# Tuning a minibinder against an SCP2 domain

The target is an SCP2 domain-containing protein from Actinomycetota, and the sequence used here may be just one domain of it. The binding site is a stretch of helix, strand and loop where hydrophobic side chains lie among charged ones.

Target sequence: MVKKIKYLSDEWIEKLNSVAQSHKGLSEATNDIELVIEYRVIGETIIAWQIKINKGDIDISFRGDSEPDVWFETNLSTAVSLFEGKINPLTAIIEGTMDIGGDPRKLLEKSIVFEQLDNLFETIRPVTGINVR

Starting minibinder, 83 residues: SEEEEEEEEMEEVIRRILRALRRERRGEPPPETYEEEAEEILRYLRRLSLEQFNRFFRRLQRRAARMIEEDERRRRRRRRRRQ

Here is the predicted structure of the unmutated complex.
């Protein structure tokens, strides 16, 4: 049967990066933007990965040395629910199931970028396997 | 004073957000004025410095936690009285 890519695996990050580099809406929304967004998933280990935006160029990778402009932190269960579109990210932040740091005003200033990121995640969702419980 | 007016405005925005969150938790549909209210809240938030935004957000989170805890306590009390 069709094999899905494990969520947050090396292969998953590489696939997401590949899809992001061909994503027209994200490229257009970020044409004049420099922004580093970091996602942290806290479990038995910490998985931290970044979306680096440099004037339309998108690079998605696990965290290296780049300091994020804004970061989001959740446990695995919440990360899965957010990725599956089952909970509202803003509600999660308000309720404290997702923490936000760096400069959280980026959510308001760059709202179109985050809308395009939601579209990107939706695109990869059908090929993503959720089995990191 | 300006500080008192700022605190009152922040508190009002927080109350509006918490009311919307409570409606969502109860499964209630958003009111017809939802988009207008959301725009007013966003307009307020865009005026904040980083320091003000962080203070607003930490307060909102603490208030939301208390609201959720209190709602759960009230639900447990109502269940006991029915039993």
């Amino acid at each position: 049967m069709v094999k899905k890519i494990k969520y947050l695996s090396d292969e998953w990050i590489e696939k997401l990066n590949s899809v992001a580099q061909s994503h027209k809406g994200l490229s257009e929304a970020t044409n004049d933007i420099e922004l580093v967004i970091e996602y942290r998933v806290i479990g038995e280990t910490i998985i931290a990965w970044q979306i680096k935006i440099n004037k339309g160029d998108i690079d998605i990778s696990f965290r290296g040395d780049s300091e994020p402009d804004v970061w989001f932190e959740t446990n695995l269960s919440t990360a899965v629910s957010l990725f599956e579109g089952k909970i509202n990210p803003l509600t999660a932040i308000i309720e404290g199931t997702m923490d936000i740091g760096g400069d959280p005003r980026k959510l308001l200033e760059k709202s179109i970028v985050f809308e395009q990121l939601d579209n990107l995640f939706e695109t990869i969702r059908p090929v993503t396997g959720i089995n990191v419980r | 004073s300006e500080e008192e007016e700022e605190e009152e405005e922040m508190e009002e925005v927080i109350r509006r957000i918490l009311r919307a969150l409570r409606r969502e938790r109860r499964g209630e549909p958003p009111p017809e004025t939802y988009e207008e209210e959301a725009e007013e809240i966003l307009r307020y938030l865009r005026r904040l410095s980083l320091e003000q935004f962080n203070r607003f957000f930490r307060r909102l989170q603490r208030r939301a936690a208390r609201m959720i805890e209190e709602d759960e306590r009230r639900r447990r009390r109502r269940r006991r009285r029915r039993q």

All the complexes described here are computer models, so every structure and binding outcome is a prediction rather than a measurement.

The starting binder engages the target mainly through helix 3. Along that helix, L50 lies against target D103, F53 against target P104 and R105, and F57 against target I93 and I100. Binder L60, Q61 and A64 gather around target I94, Q61 also hydrogen-bonds to the backbone of target I93, and binder I68 meets target E95. From helix 2, binder L45 reaches target L108.

Every substitution is in the binder. Each variant is made from the current lead and compared with it, beginning with the starting design.

## 1. F53->M

What happens when F53->M puts a flexible side chain in place of a ring on helix 3? The variant is predicted to bind worse. F53 rests against target P104 and R105, whereas the methionine variant cannot be placed reliably on the target. Aromatic rings pair well with proline and arginine, and in this starting design methionine may be a poor stand-in.

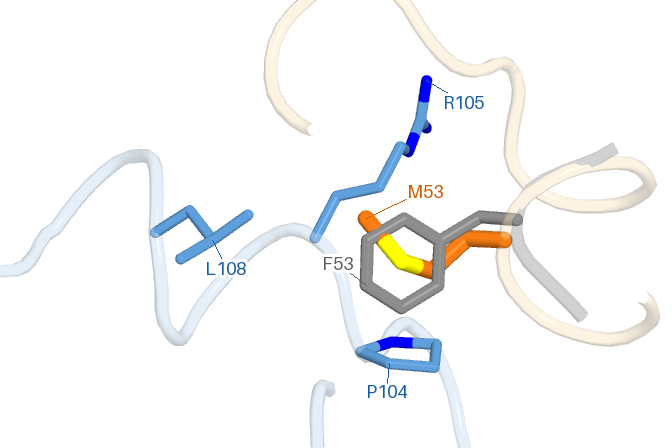
Binder F53->M beside target P104, R105 and L108, with the old side chain in gray, the new one in orange and target residues in blue. Only one of the repeated predictions is pictured each time, with dashes for its possible hydrogen bonds; the text goes by what most predictions agree on, which may be fewer bonds.

## 2. R25->T

How does helix 1 take R25->T? The substitution is expected to hurt. R25 only grazes target E95, and with threonine the binding arrangement becomes uncertain. Losing a positive charge near that glutamate could matter, as could threonine's modest tendency to form helices.

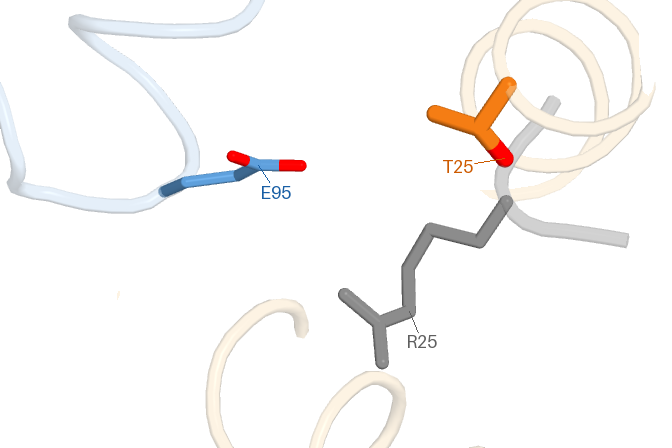
Binder R25->T near target E95.

## 3. Q61->V

What does Q61->V do on helix 3? It is predicted to be neutral, and the current lead keeps its glutamine. Valine still contacts target I94, but its side chain cannot make the hydrogen bond to the backbone of target I93. The contacts of binder L60 with target I94 and of binder I68 with target E95 also disappear. These interactions appear dispensable here, or else something offsets their loss.

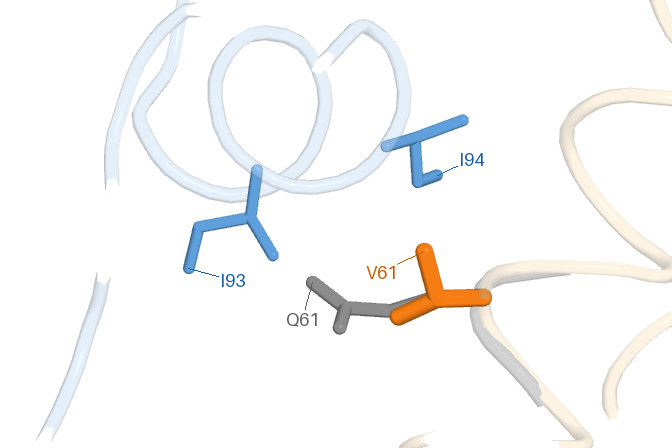
Binder Q61->V with target I93 and I94, the old binder superimposed on the new pose.

## 4. F57->Y and L60->Y

How do two tyrosines, F57->Y and L60->Y, fare on helix 3? Together they are predicted to destabilize the complex. In the current lead, F57 covers target I93 and I100 while L60 meets target I94, but the variant has no dependable fit. Added bulk and hydroxyl groups may sit poorly among these isoleucines, although neither substitution can be blamed separately.

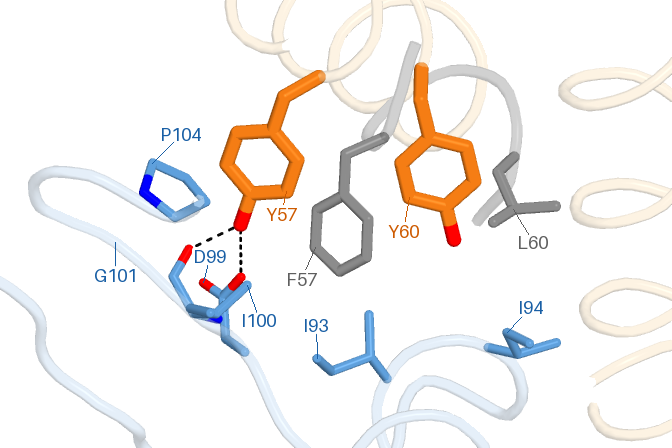
Binder F57->Y and L60->Y with target residues including I93, I94, I100 and P104.

## 5. R46->K and L50->F

What follows from combining R46->K on helix 2 with L50->F on helix 3? The pair is predicted to be deleterious. R46 lies at the fringe of target L108, and L50 sits against target D103. The new contacts cannot be assigned with confidence. Lysine preserves the charge while phenylalanine adds a rigid ring, so crowding near target D103 is one possible cause.

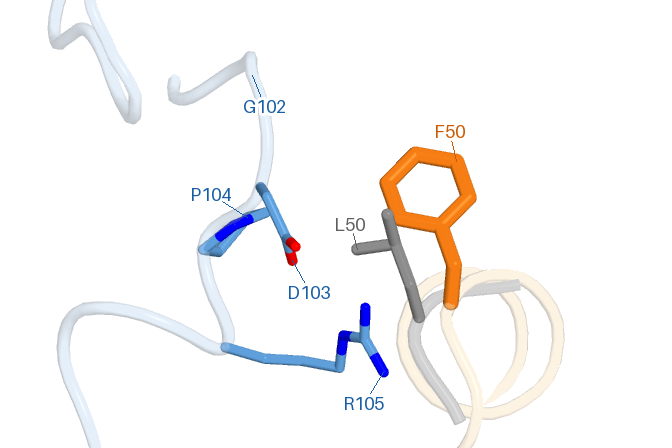
Binder L50->F beside target G102, D103, P104 and R105.

## 6. L50->Q

What about L50->Q, a polar substitution made alone? This variant is predicted to bind worse. Leucine's contact with target D103 gives way to a poorly defined complex. Although glutamine could in principle hydrogen-bond to an aspartate, the result suggests that leucine's shape or nonpolar surface matters more here.

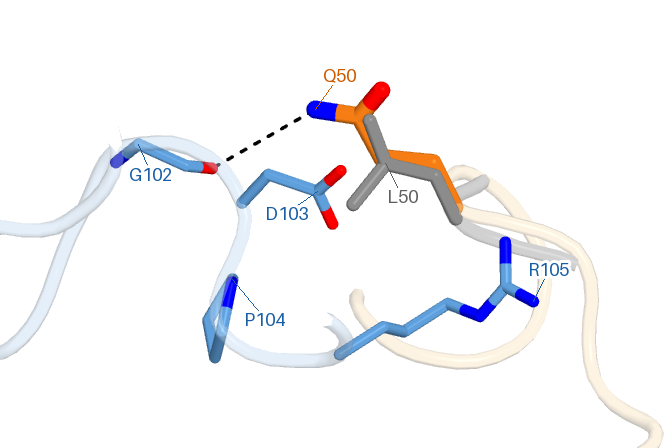
Binder L50->Q beside target G102, D103, P104 and R105.

## 7. L45->M and L50->E

How does the binder respond to L45->M on helix 2 with L50->E on helix 3? The combination is predicted to be damaging. The two leucines contact target L108 and D103, respectively, and their replacements have no clear placement. Glutamate would bring a negative charge close to the target's aspartate, making repulsion plausible, though the methionine may contribute too.

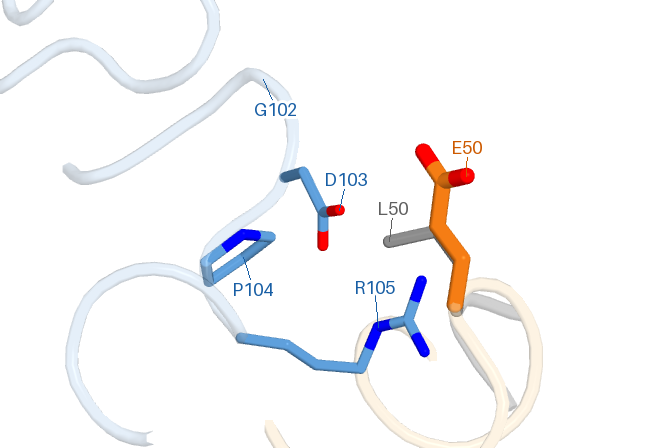
Binder L50->E beside target G102, D103, P104 and R105.

## 8. L21->I and R46->Q

What is the effect of L21->I on helix 1 together with R46->Q on helix 2? They are expected to hurt. L21 skims target T91, I94 and E95, and R46 skims target L108, while the variant's position on the target is unresolved. Such light contacts explain little. Isoleucine's branching near the backbone or the lost positive charge could be responsible.

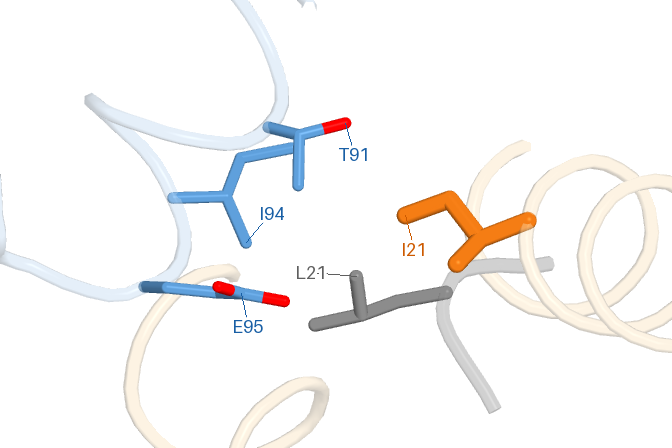
Binder L21->I near target T91, I94 and E95.

## 9. E24->D and F57->Y

Where does E24->D on helix 1, paired with F57->Y on helix 3, leave the design? It is predicted to bind worse. E24 only brushes target T91, whereas F57 lies against target I93 and I100, and no trustworthy arrangement emerges for the variant. Both variants containing Y57 fall behind, which hints that a hydroxyl is unwelcome there. Neither isolates it, however, and aspartate can also weaken a helix.

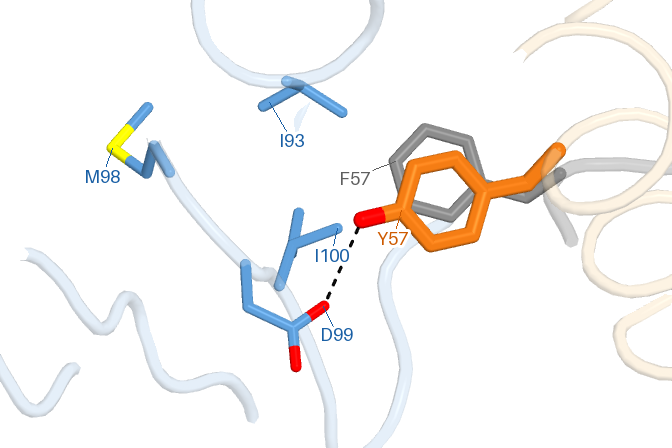
Binder F57->Y with target I93, M98, D99 and I100.

## 10. R25->E

What if R25->E reverses a charge on helix 1? The reversal is predicted to destabilize the complex. Arginine sits just within reach of target E95, while the glutamate's contacts remain uncertain. Taken with the threonine variant, this suggests that the starting design benefits from a positive charge near that acidic residue.

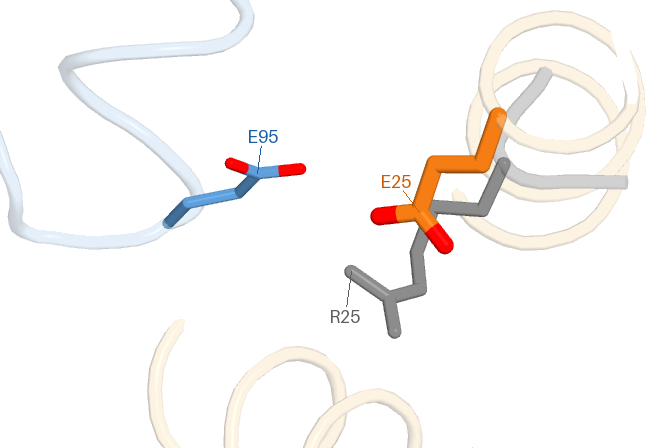
Binder R25->E near target E95.

## 11. L42->A and I68->P

How do L42->A on helix 2 and I68->P on helix 3 work out? The pair is predicted to be deleterious. L42 makes marginal contact with target L108 and I68 leans on target E95, but the variant does not settle convincingly on the site. Proline tends to disrupt helices and alanine removes hydrophobic bulk, so either might disturb the binder's own structure.

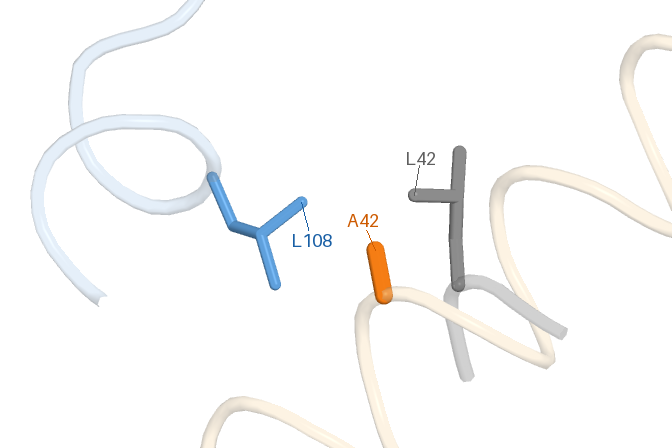
Binder L42->A near target L108.

## 12. S49->V

What does S49->V do in the loop between helices 2 and 3? It is predicted to be severely damaging. Serine has only glancing contact with target R105, too little to explain so large an effect, and the valine variant has no reliable binding geometry. A serine just before a helix often caps it by hydrogen-bonding to exposed backbone amides. Valine cannot do this, which may unsettle the start of helix 3.

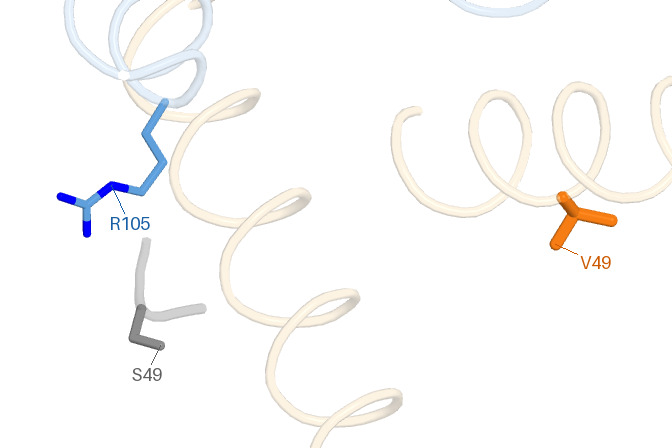
Binder S49->V near target R105, the variant superimposed on the earlier design's pose.

## 13. F57->I

What comes of F57->I, which trades a ring on helix 3 for a smaller, branched side chain? The variant is predicted to bind far better and becomes the current lead. F57 contacts target I93 and I100, yet I57 has no consistent partner on the target. Meanwhile, binder R46 gains a contact with target E109.

The local contacts do not explain the gain. One possibility is that removing the ring lets the helices seat differently, bringing helix 2 closer to the target.

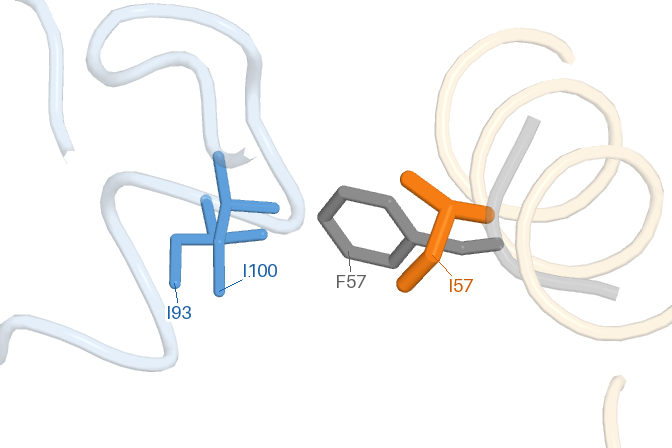
Binder F57->I beside target I93 and I100.

## 14. L45->M and S49->G

With I57 carried forward, how do L45->M on helix 2 and S49->G in the loop fare? They are expected to hurt greatly. L45 rests against target L108 and S49 lies at the edge of target R105, while the variant's interface is too uncertain to describe. Glycine may loosen the loop, and methionine may fit the target's leucine less well, but their effects cannot be separated.

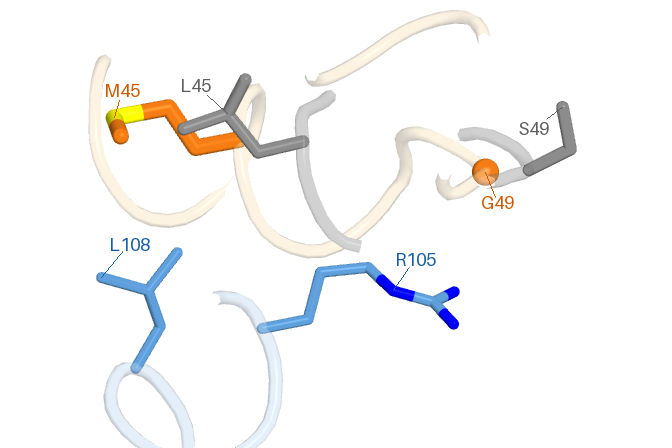
Binder L45->M and S49->G with target R105 and L108.

## 15. R16->L and S49->D

What happens with R16->L on helix 1 and S49->D in the loop? The pair is predicted to be beneficial, and both substitutions join the current lead. Position 16 makes no lasting contact with the target before or after, and D49 brushes target R105 just as serine does.

Since these contacts are unchanged, any explanation is tentative. Aspartate is a good helix cap, which would fit the poor showing of the valine and glycine variants, and its charge may attract the target's arginine. L16 could also contribute from within the binder.

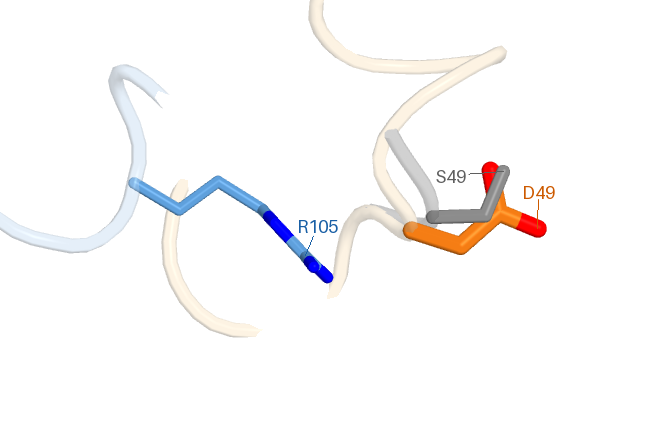
Binder S49->D near target R105.

## 16. I17->V and F53->D

How does the current lead respond to I17->V on helix 1 with F53->D on helix 3? The variant is predicted to bind far worse. I17 scarcely reaches target I94, but F53 now spans target P104, R105 and L108. Neither replacement can be positioned with confidence. Aspartate might seem a natural partner for the arginine, yet it gives up a broad nonpolar surface, making it the likelier, though unproven, cause.

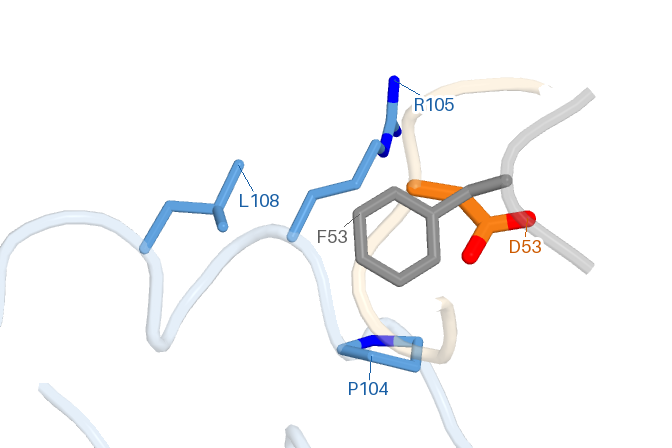
Binder F53->D with target P104, R105 and L108, the variant superimposed on the earlier design's pose.

## 17. R46->K and L48->F

What do R46->K on helix 2 and L48->F in the loop do together? They are predicted to destabilize the complex substantially. In the current lead, R46 lies against target E109 and forms a salt bridge with it, while the backbone of L48 hydrogen-bonds to target R105. The variant yields no credible arrangement. Lysine may fail to match arginine's reach and bonding geometry, or phenylalanine may shift the loop backbone.

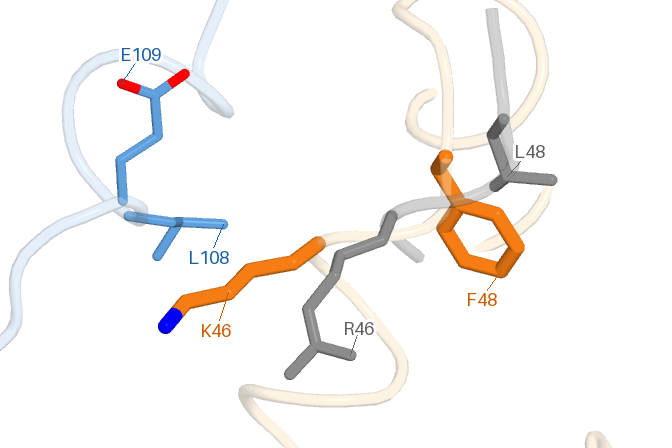
Binder R46->K and L48->F with target L108 and E109.

## 18. L21->F and F53->M

What results when L21->F on helix 1 accompanies F53->M on helix 3? The combination is predicted to be advantageous and becomes the current lead. Where L21 only skims the target, F21 sits against target I94 and E95. M53 retains contact with target P104 and R105 but gives up target L108, and binder I57 now meets target I100 and P104. In exchange, binder R25 loses a salt bridge it had formed with target E95, and binder L60 and Q61 no longer rest on target I94.

F53->M alone is predicted to hurt the starting design, so its effect may depend on its surroundings. The new ring at position 21 could outweigh its cost, or the earlier substitutions could have made methionine a better fit. No variant isolates F21 to settle the matter.

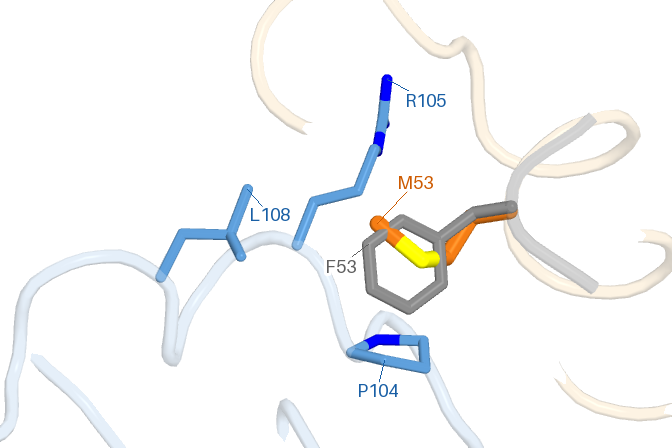
Binder F53->M beside target P104, R105 and L108.

## 19. L48->Q and L50->D

How do L48->Q in the loop and L50->D on helix 3 affect the complex? They are predicted to be strongly deleterious, so the current lead stands. The backbone hydrogen bond from position 48 to target R105 dwindles to a faint contact. D50 loses leucine's contact with target D103 and finds no regular partner. Binder L42 gains a contact with target L108, apparently without making up the difference. Repulsion between the aspartates and a displaced loop are both plausible causes.

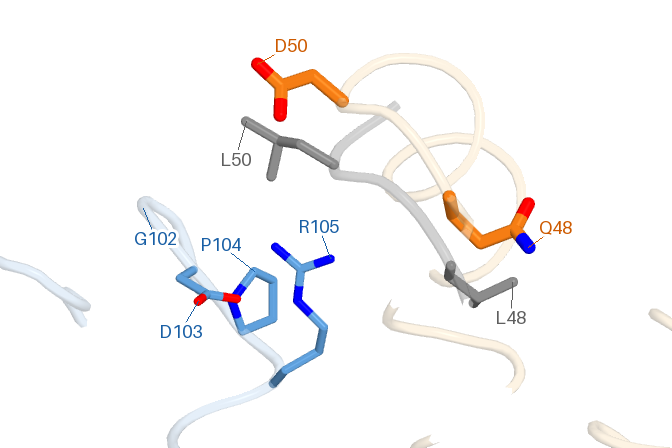
Binder L48->Q and L50->D with target G102, D103, P104 and R105.

## The resulting design

The best design overall is variant 18, which carries R16->L, L21->F, S49->D, F53->M and F57->I. It is predicted to bind far better than the starting design, and its interface is modeled with confidence.

Final sequence: SEEEEEEEEMEEVIRLILRAFRRERRGEPPPETYEEEAEEILRYLRRLDLEQMNRFIRRLQRRAARMIEEDERRRRRRRRRRQ

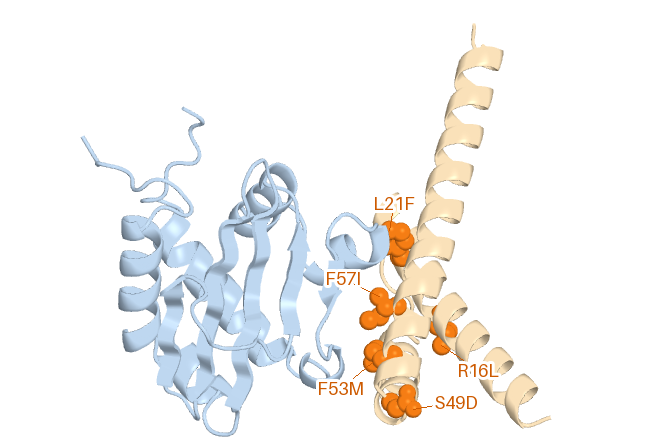
The whole final complex, with the target in pale blue, the binder in pale orange and side chains that differ from the start as orange spheres.

## What this target wants from a binder

The predictions favor nonpolar side chains across the middle of the site, even against charged target residues. Binder L50 meets target D103, M53 meets target P104 and R105, and I57 meets target I100 and P104. Isoleucine at position 57 is the only substitution predicted to help on its own. At one end, binder F21, A64 and I68 cover target I94 and E95, and Q61 hydrogen-bonds to the backbone of target I93, although valine is predicted to be tolerated at position 61 in the starting design.

At the other end, the predictions favor binder L45 against target L108, an arginine at binder position 46 to pair with target E109, and a loop that presents the backbone of L48 to target R105. Binder position 49 appears to suit a small polar residue that can cap a helix, such as aspartate or serine.

Single substitutions in the starting binder argue against valine at 49, glutamine at 50, threonine or glutamate at 25, and methionine at 53 without the other changes. Paired substitutions argue, less directly, against acidic residues at 50 or 53, tyrosine at 57, proline in helix 3, and replacing L45, R46 or L48. Overall, the predictions favor a well-fitted hydrophobic face, with the loop and its neighboring salt bridge kept intact.